Researcher: Which surface of the target does this antibody Fv cover?

Modeller: An acidic loop and strand, the neighbouring C-terminal helix and the N-terminus of a (2Fe-2S) ferredoxin domain-containing protein from Bacillota. Every structure here, and every gain, loss or tie, is computed rather than measured.

Researcher: The target sequence is: MLVIKVCVGSSCHLRGAYGVINKIKDLLAKKELEGKVKLEACFCQNNCHEAVNITVGDEVVSGVTPDNVVQRLAVYLQEIE

The starting Fv, numbered sequentially along each chain, is: VH: EVQLQQSGAELVKAGASVKLSCPASGLSSTYLRIHWVKQRPEQGLEWIGRIFSQYGIKKFDPKFQGKATITADTSSNTAYLQLSSLTSEDTAVYYCARMANLAFQYWGQGTTLTVSS VL: DIQMTQSSSSFSVSLGDRVTITCKATEDINELLAWYQQKPGSAPRLLISGASTLQTGVPSRFSGSGSGKDYTLSITSLQTEDVATYYCQQVKLPPFTFGGGTKLEIK

Co-folded model of the target and the binder:
Amino acid sequence: MLVIKVCVGSSCHLRGAYGVINKIKDLLAKKELEGKVKLEACFCQNNCHEAVNITVGDEVVSGVTPDNVVQRLAVYLQEIE
Amino acid sequence: EVQLQQSGAELVKAGASVKLSCPASGLSSTYLRIHWVKQRPEQGLEWIGRIFSQYGIKKFDPKFQGKATITADTSSNTAYLQLSSLTSEDTAVYYCARMANLAFQYWGQGTTLTVSS
Amino acid sequence: DIQMTQSSSSFSVSLGDRVTITCKATEDINELLAWYQQKPGSAPRLLISGASTLQTGVPSRFSGSGSGKDYTLSITSLQTEDVATYYCQQVKLPPFTFGGGTKLEIK
Repeated sequence: MLVIKVCVGSSCHLRGAYGVINKIKDLLAKKELEGKVKLEACFCQNNCHEAVNITVGDEVVSGVTPDNVVQRLAVYLQEIE
Repeated sequence: EVQLQQSGAELVKAGASVKLSCPASGLSSTYLRIHWVKQRPEQGLEWIGRIFSQYGIKKFDPKFQGKATITADTSSNTAYLQLSSLTSEDTAVYYCARMANLAFQYWGQGTTLTVSS
Repeated sequence: DIQMTQSSSSFSVSLGDRVTITCKATEDINELLAWYQQKPGSAPRLLISGASTLQTGVPSRFSGSGSGKDYTLSITSLQTEDVATYYCQQVKLPPFTFGGGTKLEIK
């Protein structure tokens, strides 16, 4: 089970992080990966801006936005499709 | 901090096999993902392949299929590159690397392999 | 497989120059491109990820740009420590191929 963590923090992050989470959920459903990939929230460190940090396994992917998350995750998801 | 401390230089006869190691430290999980890169003297960089130990998934450049085997020992957080049927074309520096932010942020110092006749 | 071409294998440059190094992919790589600096005897050092994101600790005189198939690394006001070989790499699809490299030399 591959774990994707989306870092969330103060209330400012909700606009960016929430959009990223929704895009990841839609992507996992479209690719039928919900049985292989777990999506979690992580309450570690935040900087209040729209770009978010995610972790795929233990690899950090920073600067993630709703507009780029599909491309950023494709590198990792192609391993398990 | 992630560190990749590669094994020392190797001098090996043509026709033999060698196994190079890449112990990783500073990792917090069982997700050992290591890439291997070859660089012949005064040449460019060639991606050999990778291992994702969580799923036992390996991917290779087709030109290294049959030449290279990549394995991992998760108990020691160590990745290995085994090269078989060595020839002079295998004389190179071999790097292990780890991805962050969709690029190879972390590199080992390289292991020099010299294949003698 | 995606091939990466750096059109120049070397440049002779002067201190203070603006230097532009190009990299072309055989197909659209969606800005999934990295730039590395390598000095003799050392492992490559990551400069730029995602075509344009400067890594922490890399001087601001380095920048990356491009989209689709065509990408550039720029160095404004070249310094002596910038003498090295520079490689691009696509990370869209395995095999994650590198360009052939561009070596900078001071005249």

How do they meet?

Modeller: Antibody residues are marked heavy or light; the rest are the target's. Heavy Arg33, heavy Arg50 and heavy Arg98 form salt bridges across Asp58, Glu59 and Glu79, while heavy Tyr55 lies against Met1 and Ile80. Each mutant is built on and compared with the baseline, the best design so far.

Researcher: Does heavy Phe52Lys + light Asn30Gln tend to improve or spoil predicted binding?

Modeller: It spoils predicted binding badly. Heavy Phe52 originally grazes Leu2 and Glu79, and light Asn30 rests against Gln71. The mutant cannot be placed reliably, so contacts cannot explain the loss.

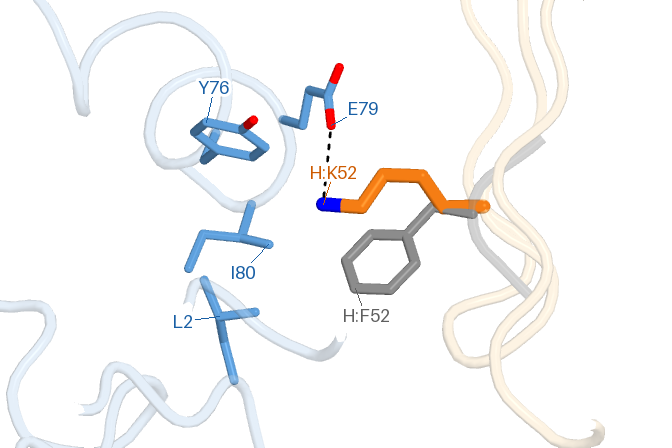
Heavy Phe52Lys, with the old side chain gray, the new one orange and target Leu2, Tyr76, Glu79 and Ile80 blue. Here and below, any dashes link polar atoms that lie close in one sampled model; the text goes by what most predictions agree on, which may be fewer bonds.

Researcher: Describe the change in predicted affinity from heavy Ile57Ser + heavy Met99Val + light Leu93Pro.

Modeller: Predicted affinity rises, and this becomes the baseline. In CDR-H3, heavy Val99 nestles against Val75, Tyr76 and Glu79, where methionine only skims the surface. Heavy Ser57 stays peripheral, and light Pro93 makes no lasting contact. Heavy His35 gains a hydrogen bond to Glu79, though heavy Arg50 loses its salt bridge there. Compact valine may fit the helix better, but its effect is not isolated.

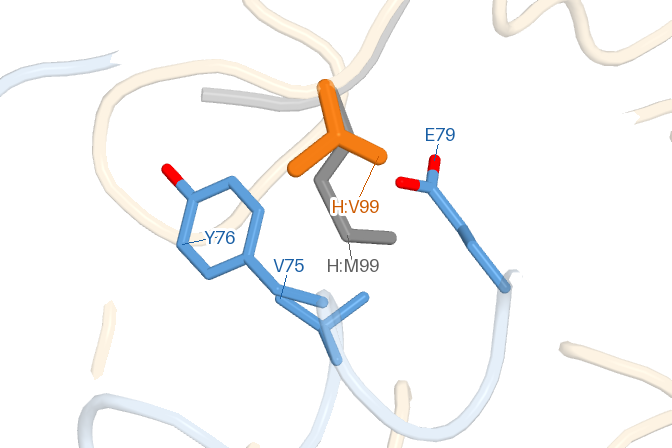
Heavy Met99Val with target Val75, Tyr76 and Glu79, the old binder overlaid on the new pose.

Researcher: How is modelled binding affected by heavy Phe52Ile + heavy Tyr55Arg + heavy Val99Ile?

Modeller: Very negatively, in the prediction. In the baseline, heavy Phe52 covers Glu79 and Ile80, heavy Tyr55 hydrogen-bonds to the Leu2 and Lys36 backbone, and heavy Val99 meets the helix. No dependable pose emerges to show what replaces these contacts.

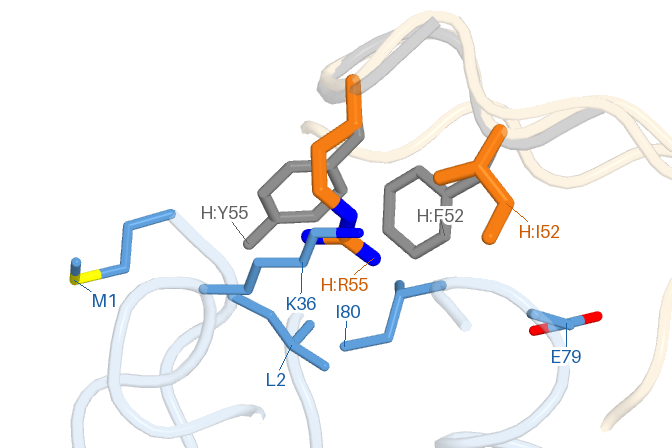
Heavy Tyr55Arg + heavy Phe52Ile overlaid on the earlier pose, with target Met1, Leu2, Lys36, Glu79 and Ile80.

Researcher: Consider heavy Phe52Leu + heavy Tyr55Phe. Does it raise, lower or preserve predicted binding?

Modeller: It lowers predicted binding sharply. Heavy Leu52 only brushes Glu79 and Ile80. Heavy Phe55, lacking the hydroxyl, loses the backbone hydrogen bonds and keeps only Ile80 as a partner. CDR-H2 seems to sit more loosely, and either substitution could be responsible.

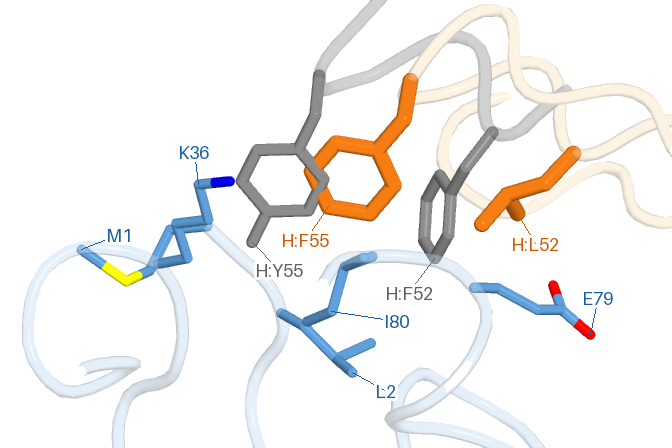
Heavy Tyr55Phe + heavy Phe52Leu with target Met1, Leu2, Lys36, Glu79 and Ile80.

Researcher: Does heavy Asn101Asp + light Pro94Gln + light Phe96Tyr bring stronger predicted binding than the baseline?

Modeller: Yes, stronger binding is predicted, and all three are carried forward. Heavy Asp101 keeps its backbone hydrogen bond to Tyr76 and adds a salt bridge to Arg72, a positive spot on this acidic surface. Light Tyr96 adds a hydrogen bond to Gln78, which light Gln94 touches just as proline does. Both new polar links plausibly help.

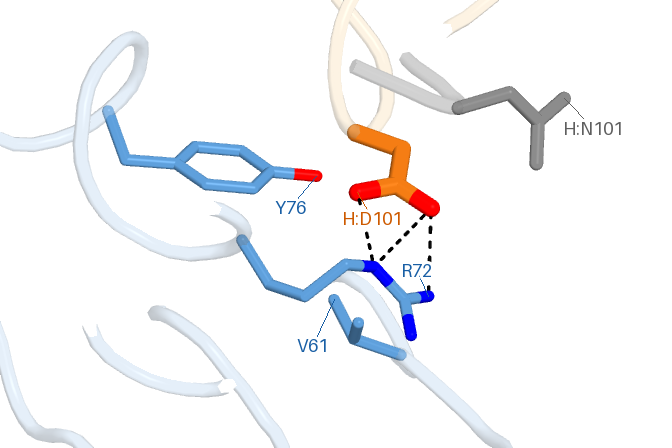
Heavy Asn101Asp with target Val61, Arg72 and Tyr76.

Researcher: Is heavy Arg33Leu + heavy Gln54Glu + heavy Ser57Pro expected to improve or spoil binding?

Modeller: It is expected to spoil it severely. Heavy Leu33 still touches Glu79 but cannot replace arginine's salt bridges to Glu59 and Glu79. Heavy Glu54 lets go of Met1, while heavy Pro57 settles against Ile80. Removing positive charge and adding negative charge probably suits this acidic patch poorly.

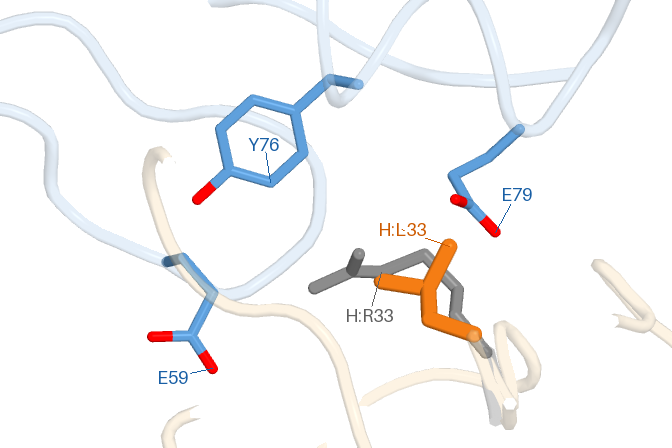
Heavy Arg33Leu with target Glu59, Tyr76 and Glu79.

Researcher: Describe what heavy Ser28Ala + heavy Tyr31Leu + light Pro93Lys does to predicted affinity.

Modeller: Predicted affinity falls steeply. In CDR-H1, heavy Tyr31 spans Leu2, Gly57 and Asp58, whereas leucine reaches only Gly57. Heavy Ala28 stays against Asp58 without the backbone hydrogen bond, and light Lys93, like proline, hardly reaches Gln78. Thinner coverage of the Asp58 loop is a likely cost.

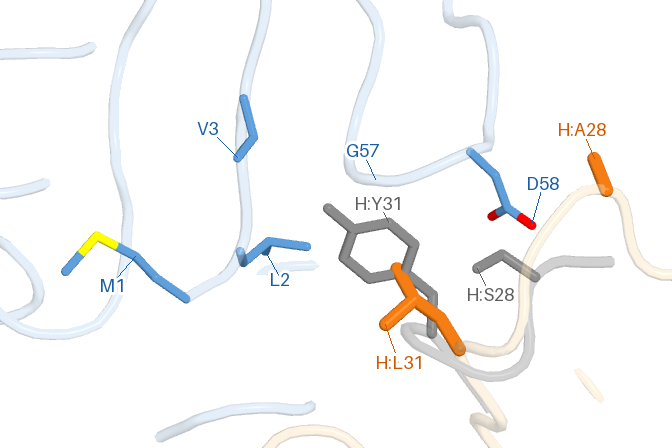
Heavy Tyr31Leu + heavy Ser28Ala with target Leu2, Gly57 and Asp58.

Researcher: How is modelled binding affected by heavy Arg33Ser + heavy Arg50Gly + heavy Ser57His?

Modeller: Negatively, as modelled. Heavy Ser33 hydrogen-bonds to Glu79 but forms no salt bridges. Heavy Gly50 gives up arginine's hydrogen bonds to the backbone of Gln78, Glu79 and Glu81, and heavy His57 remains marginal. A helix's C-terminal end exposes carbonyl oxygens, so long, positive donors probably suit it.

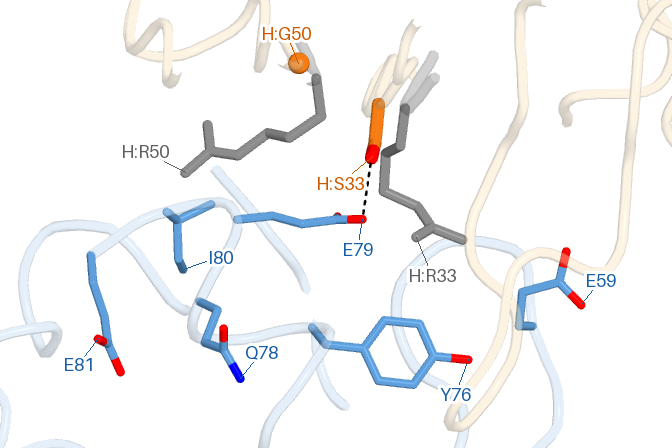
Heavy Arg33Ser + heavy Arg50Gly with target Glu59, Gln78, Glu79 and Glu81.

Researcher: Consider heavy Tyr31Arg + heavy Phe52Ile + heavy Val99Lys. Is predicted binding raised, lowered or preserved?

Modeller: Predicted binding is greatly lowered, and no trustworthy pose remains. The original side chains lie against the Asp58 loop, Ile80 and Val75, respectively. Extra positive charge apparently cannot stand in for that fit, even on an acidic target.

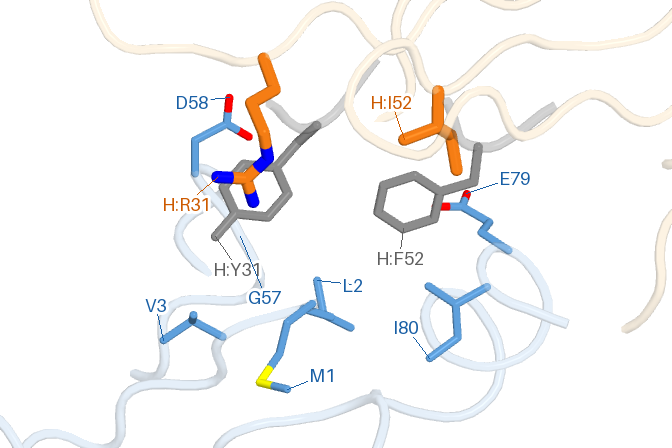
Heavy Tyr31Arg + heavy Phe52Ile with target Leu2, Gly57, Asp58, Glu79 and Ile80.

Researcher: Does heavy Ser28Arg + heavy Asp101Ile + heavy Leu102Tyr give stronger predicted binding than the baseline?

Modeller: No, predicted binding weakens. Heavy Ile101 keeps the backbone bond to Tyr76 but loses the Arg72 salt bridge, and heavy Arg28 only grazes Asp58. Heavy Tyr102 adds contact with Val61 and a hydrogen bond to Arg72, seemingly too little to compensate.

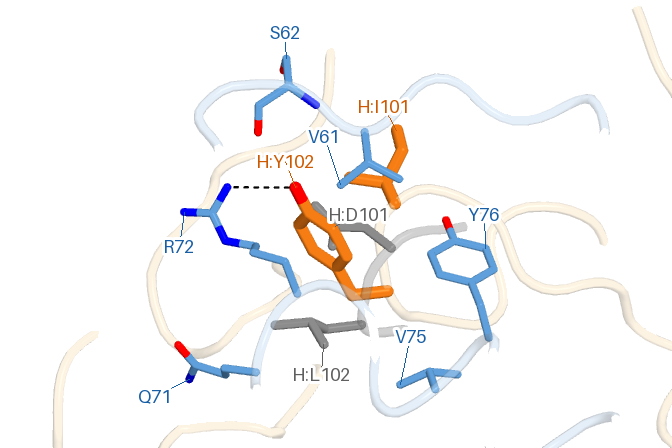
Heavy Leu102Tyr + heavy Asp101Ile with target Val61, Arg72 and Tyr76.

Researcher: Does heavy Tyr55Phe + heavy Asp101Asn + light Gln94Glu tend to improve or spoil computed binding?

Modeller: It spoils computed binding by a wide margin. Heavy Phe55 loses Met1 and the backbone hydrogen bonds. Heavy Asn101 bonds to the Ser62 backbone instead of pairing with Arg72, and light Glu94 puts negative charge near Glu79. The poorer charge match may explain much of the drop.

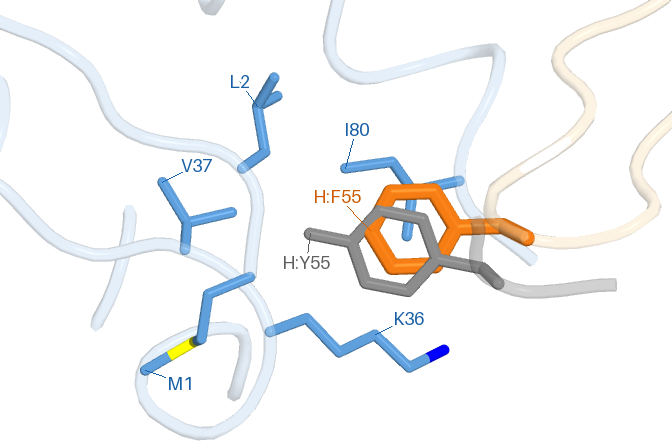
Heavy Tyr55Phe with target Met1, Leu2, Lys36 and Ile80.

Researcher: Describe the change in predicted affinity with heavy Ala100His + light Glu31Asn.

Modeller: Predicted affinity rises, and both join the baseline. Heavy His100 hydrogen-bonds to Glu59, which alanine scarcely reaches, and heavy Ser57 gains a bond to the Glu81 backbone. Light Asn31, like glutamate, just skims Gln71. The new bonds may help, as may shedding a negative charge.

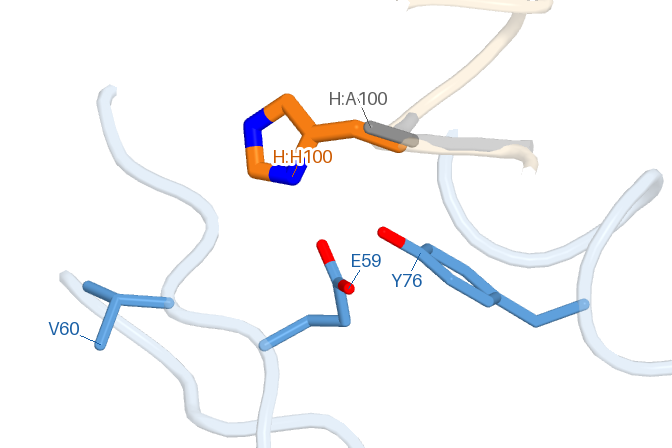
Heavy Ala100His with target Glu59, Val60 and Tyr76.

Researcher: How is modelled binding affected by heavy Leu27Phe + heavy Phe52Val + heavy Leu102Phe?

Modeller: The predicted effect is negative. Heavy Val52 keeps Glu79 but loses Ile80. The new rings find no new partners: heavy Phe27 still only brushes Asp58, and heavy Phe102 still leans on Arg72. That suggests, without proving, that shrinking heavy Phe52 is the cost.

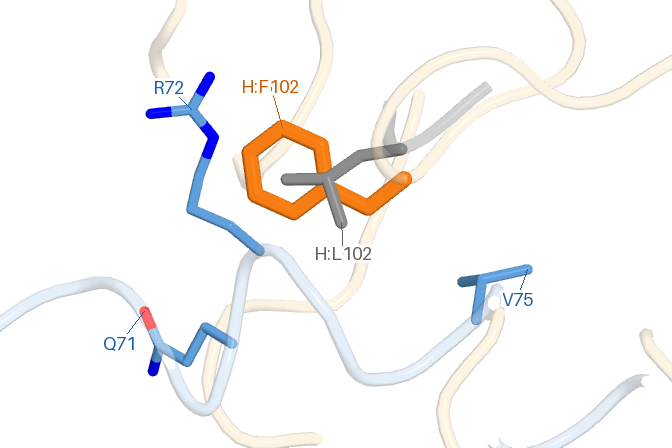
Heavy Leu102Phe with target Gln71, Arg72 and Val75.

Researcher: Consider heavy Arg33Leu + heavy Phe52Ile + heavy Leu102Phe. Does it raise, lower or preserve predicted binding?

Modeller: It lowers predicted binding drastically. It removes both the charge that pairs with Glu59 and Glu79 and the ring over Ile80, and enlarges the side chain beside Arg72. The removals probably matter most, but the pose is too uncertain to tell.

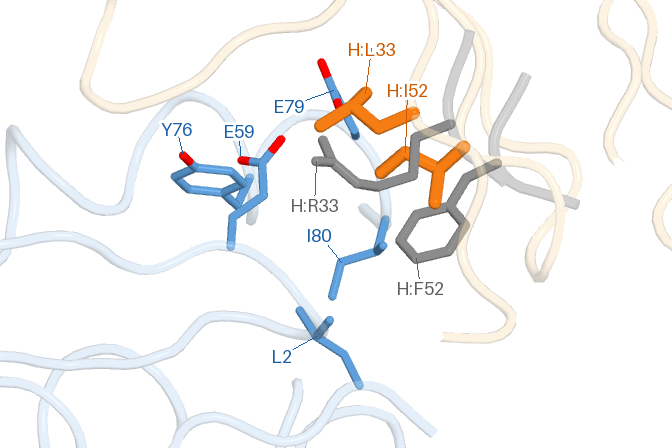
Heavy Arg33Leu + heavy Phe52Ile with target Glu59, Tyr76, Glu79 and Ile80.

Researcher: Does heavy Ser28Gly + heavy Arg50Lys + heavy Tyr55Ile bring stronger predicted binding than the baseline?

Modeller: No; predicted binding roughly matches the baseline, which stays. Heavy Gly28 loosens from Asp58, while heavy Lys50 retains bonds to the Gln78 and Glu79 backbone. Heavy Ile55 contacts Met1, Lys36 and Ile80 without tyrosine's hydrogen bonds, so those seem dispensable here, perhaps offset by a new bond from heavy Tyr31 to the Val3 backbone.

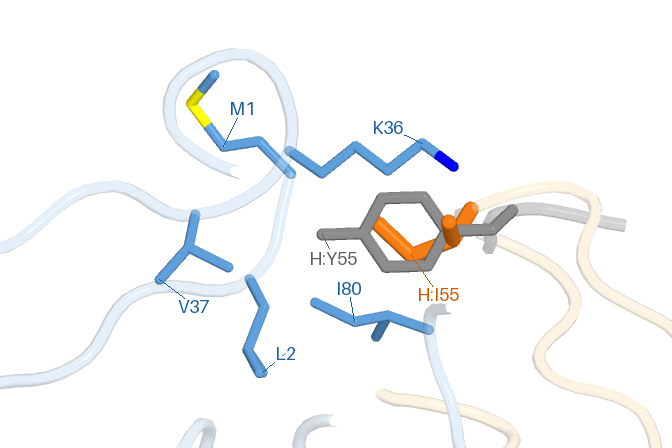
Heavy Tyr55Ile with target Met1, Leu2, Lys36 and Ile80.

Researcher: Which design is best overall?

Modeller: The one with heavy Ile57Ser + heavy Met99Val + heavy Ala100His + heavy Asn101Asp + light Glu31Asn + light Leu93Pro + light Pro94Gln + light Phe96Tyr. It is predicted to bind far better than the start, with a confidently modelled interface.

Its sequence is: VH: EVQLQQSGAELVKAGASVKLSCPASGLSSTYLRIHWVKQRPEQGLEWIGRIFSQYGSKKFDPKFQGKATITADTSSNTAYLQLSSLTSEDTAVYYCARVHDLAFQYWGQGTTLTVSS VL: DIQMTQSSSSFSVSLGDRVTITCKATEDINNLLAWYQQKPGSAPRLLISGASTLQTGVPSRFSGSGSGKDYTLSITSLQTEDVATYYCQQVKPQPYTFGGGTKLEIK

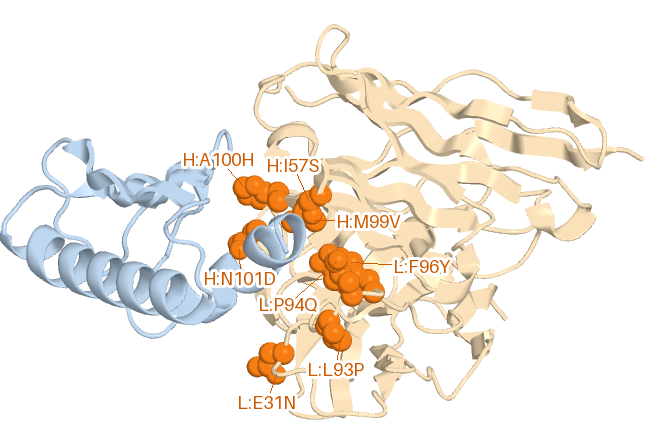
The whole final complex, target pale blue and binder pale orange, with side chains that differ from the start as orange spheres.

Researcher: What does this target want from a binder?

Modeller: The predictions favor locally matched charge: heavy Arg33 and heavy Arg98 against the acidic Asp58, Glu59 and Glu79, and heavy Asp101 against Arg72. They favor hydrogen-bond donors too, with arginine or lysine at heavy position 50 for the helix end, heavy His100 for Glu59 and light Tyr96 for Gln78. Shape comes from the rings of heavy Tyr31 and heavy Phe52, compact heavy Val99, and tyrosine or possibly isoleucine at heavy position 55.

Because the substitutions come in groups, individual roles remain inferences. Still, the predictions argue against replacing heavy Tyr31, heavy Arg33, heavy Phe52 or heavy Asp101, putting an acid beside Glu79, or trading close-fitting side chains for extra positive charge.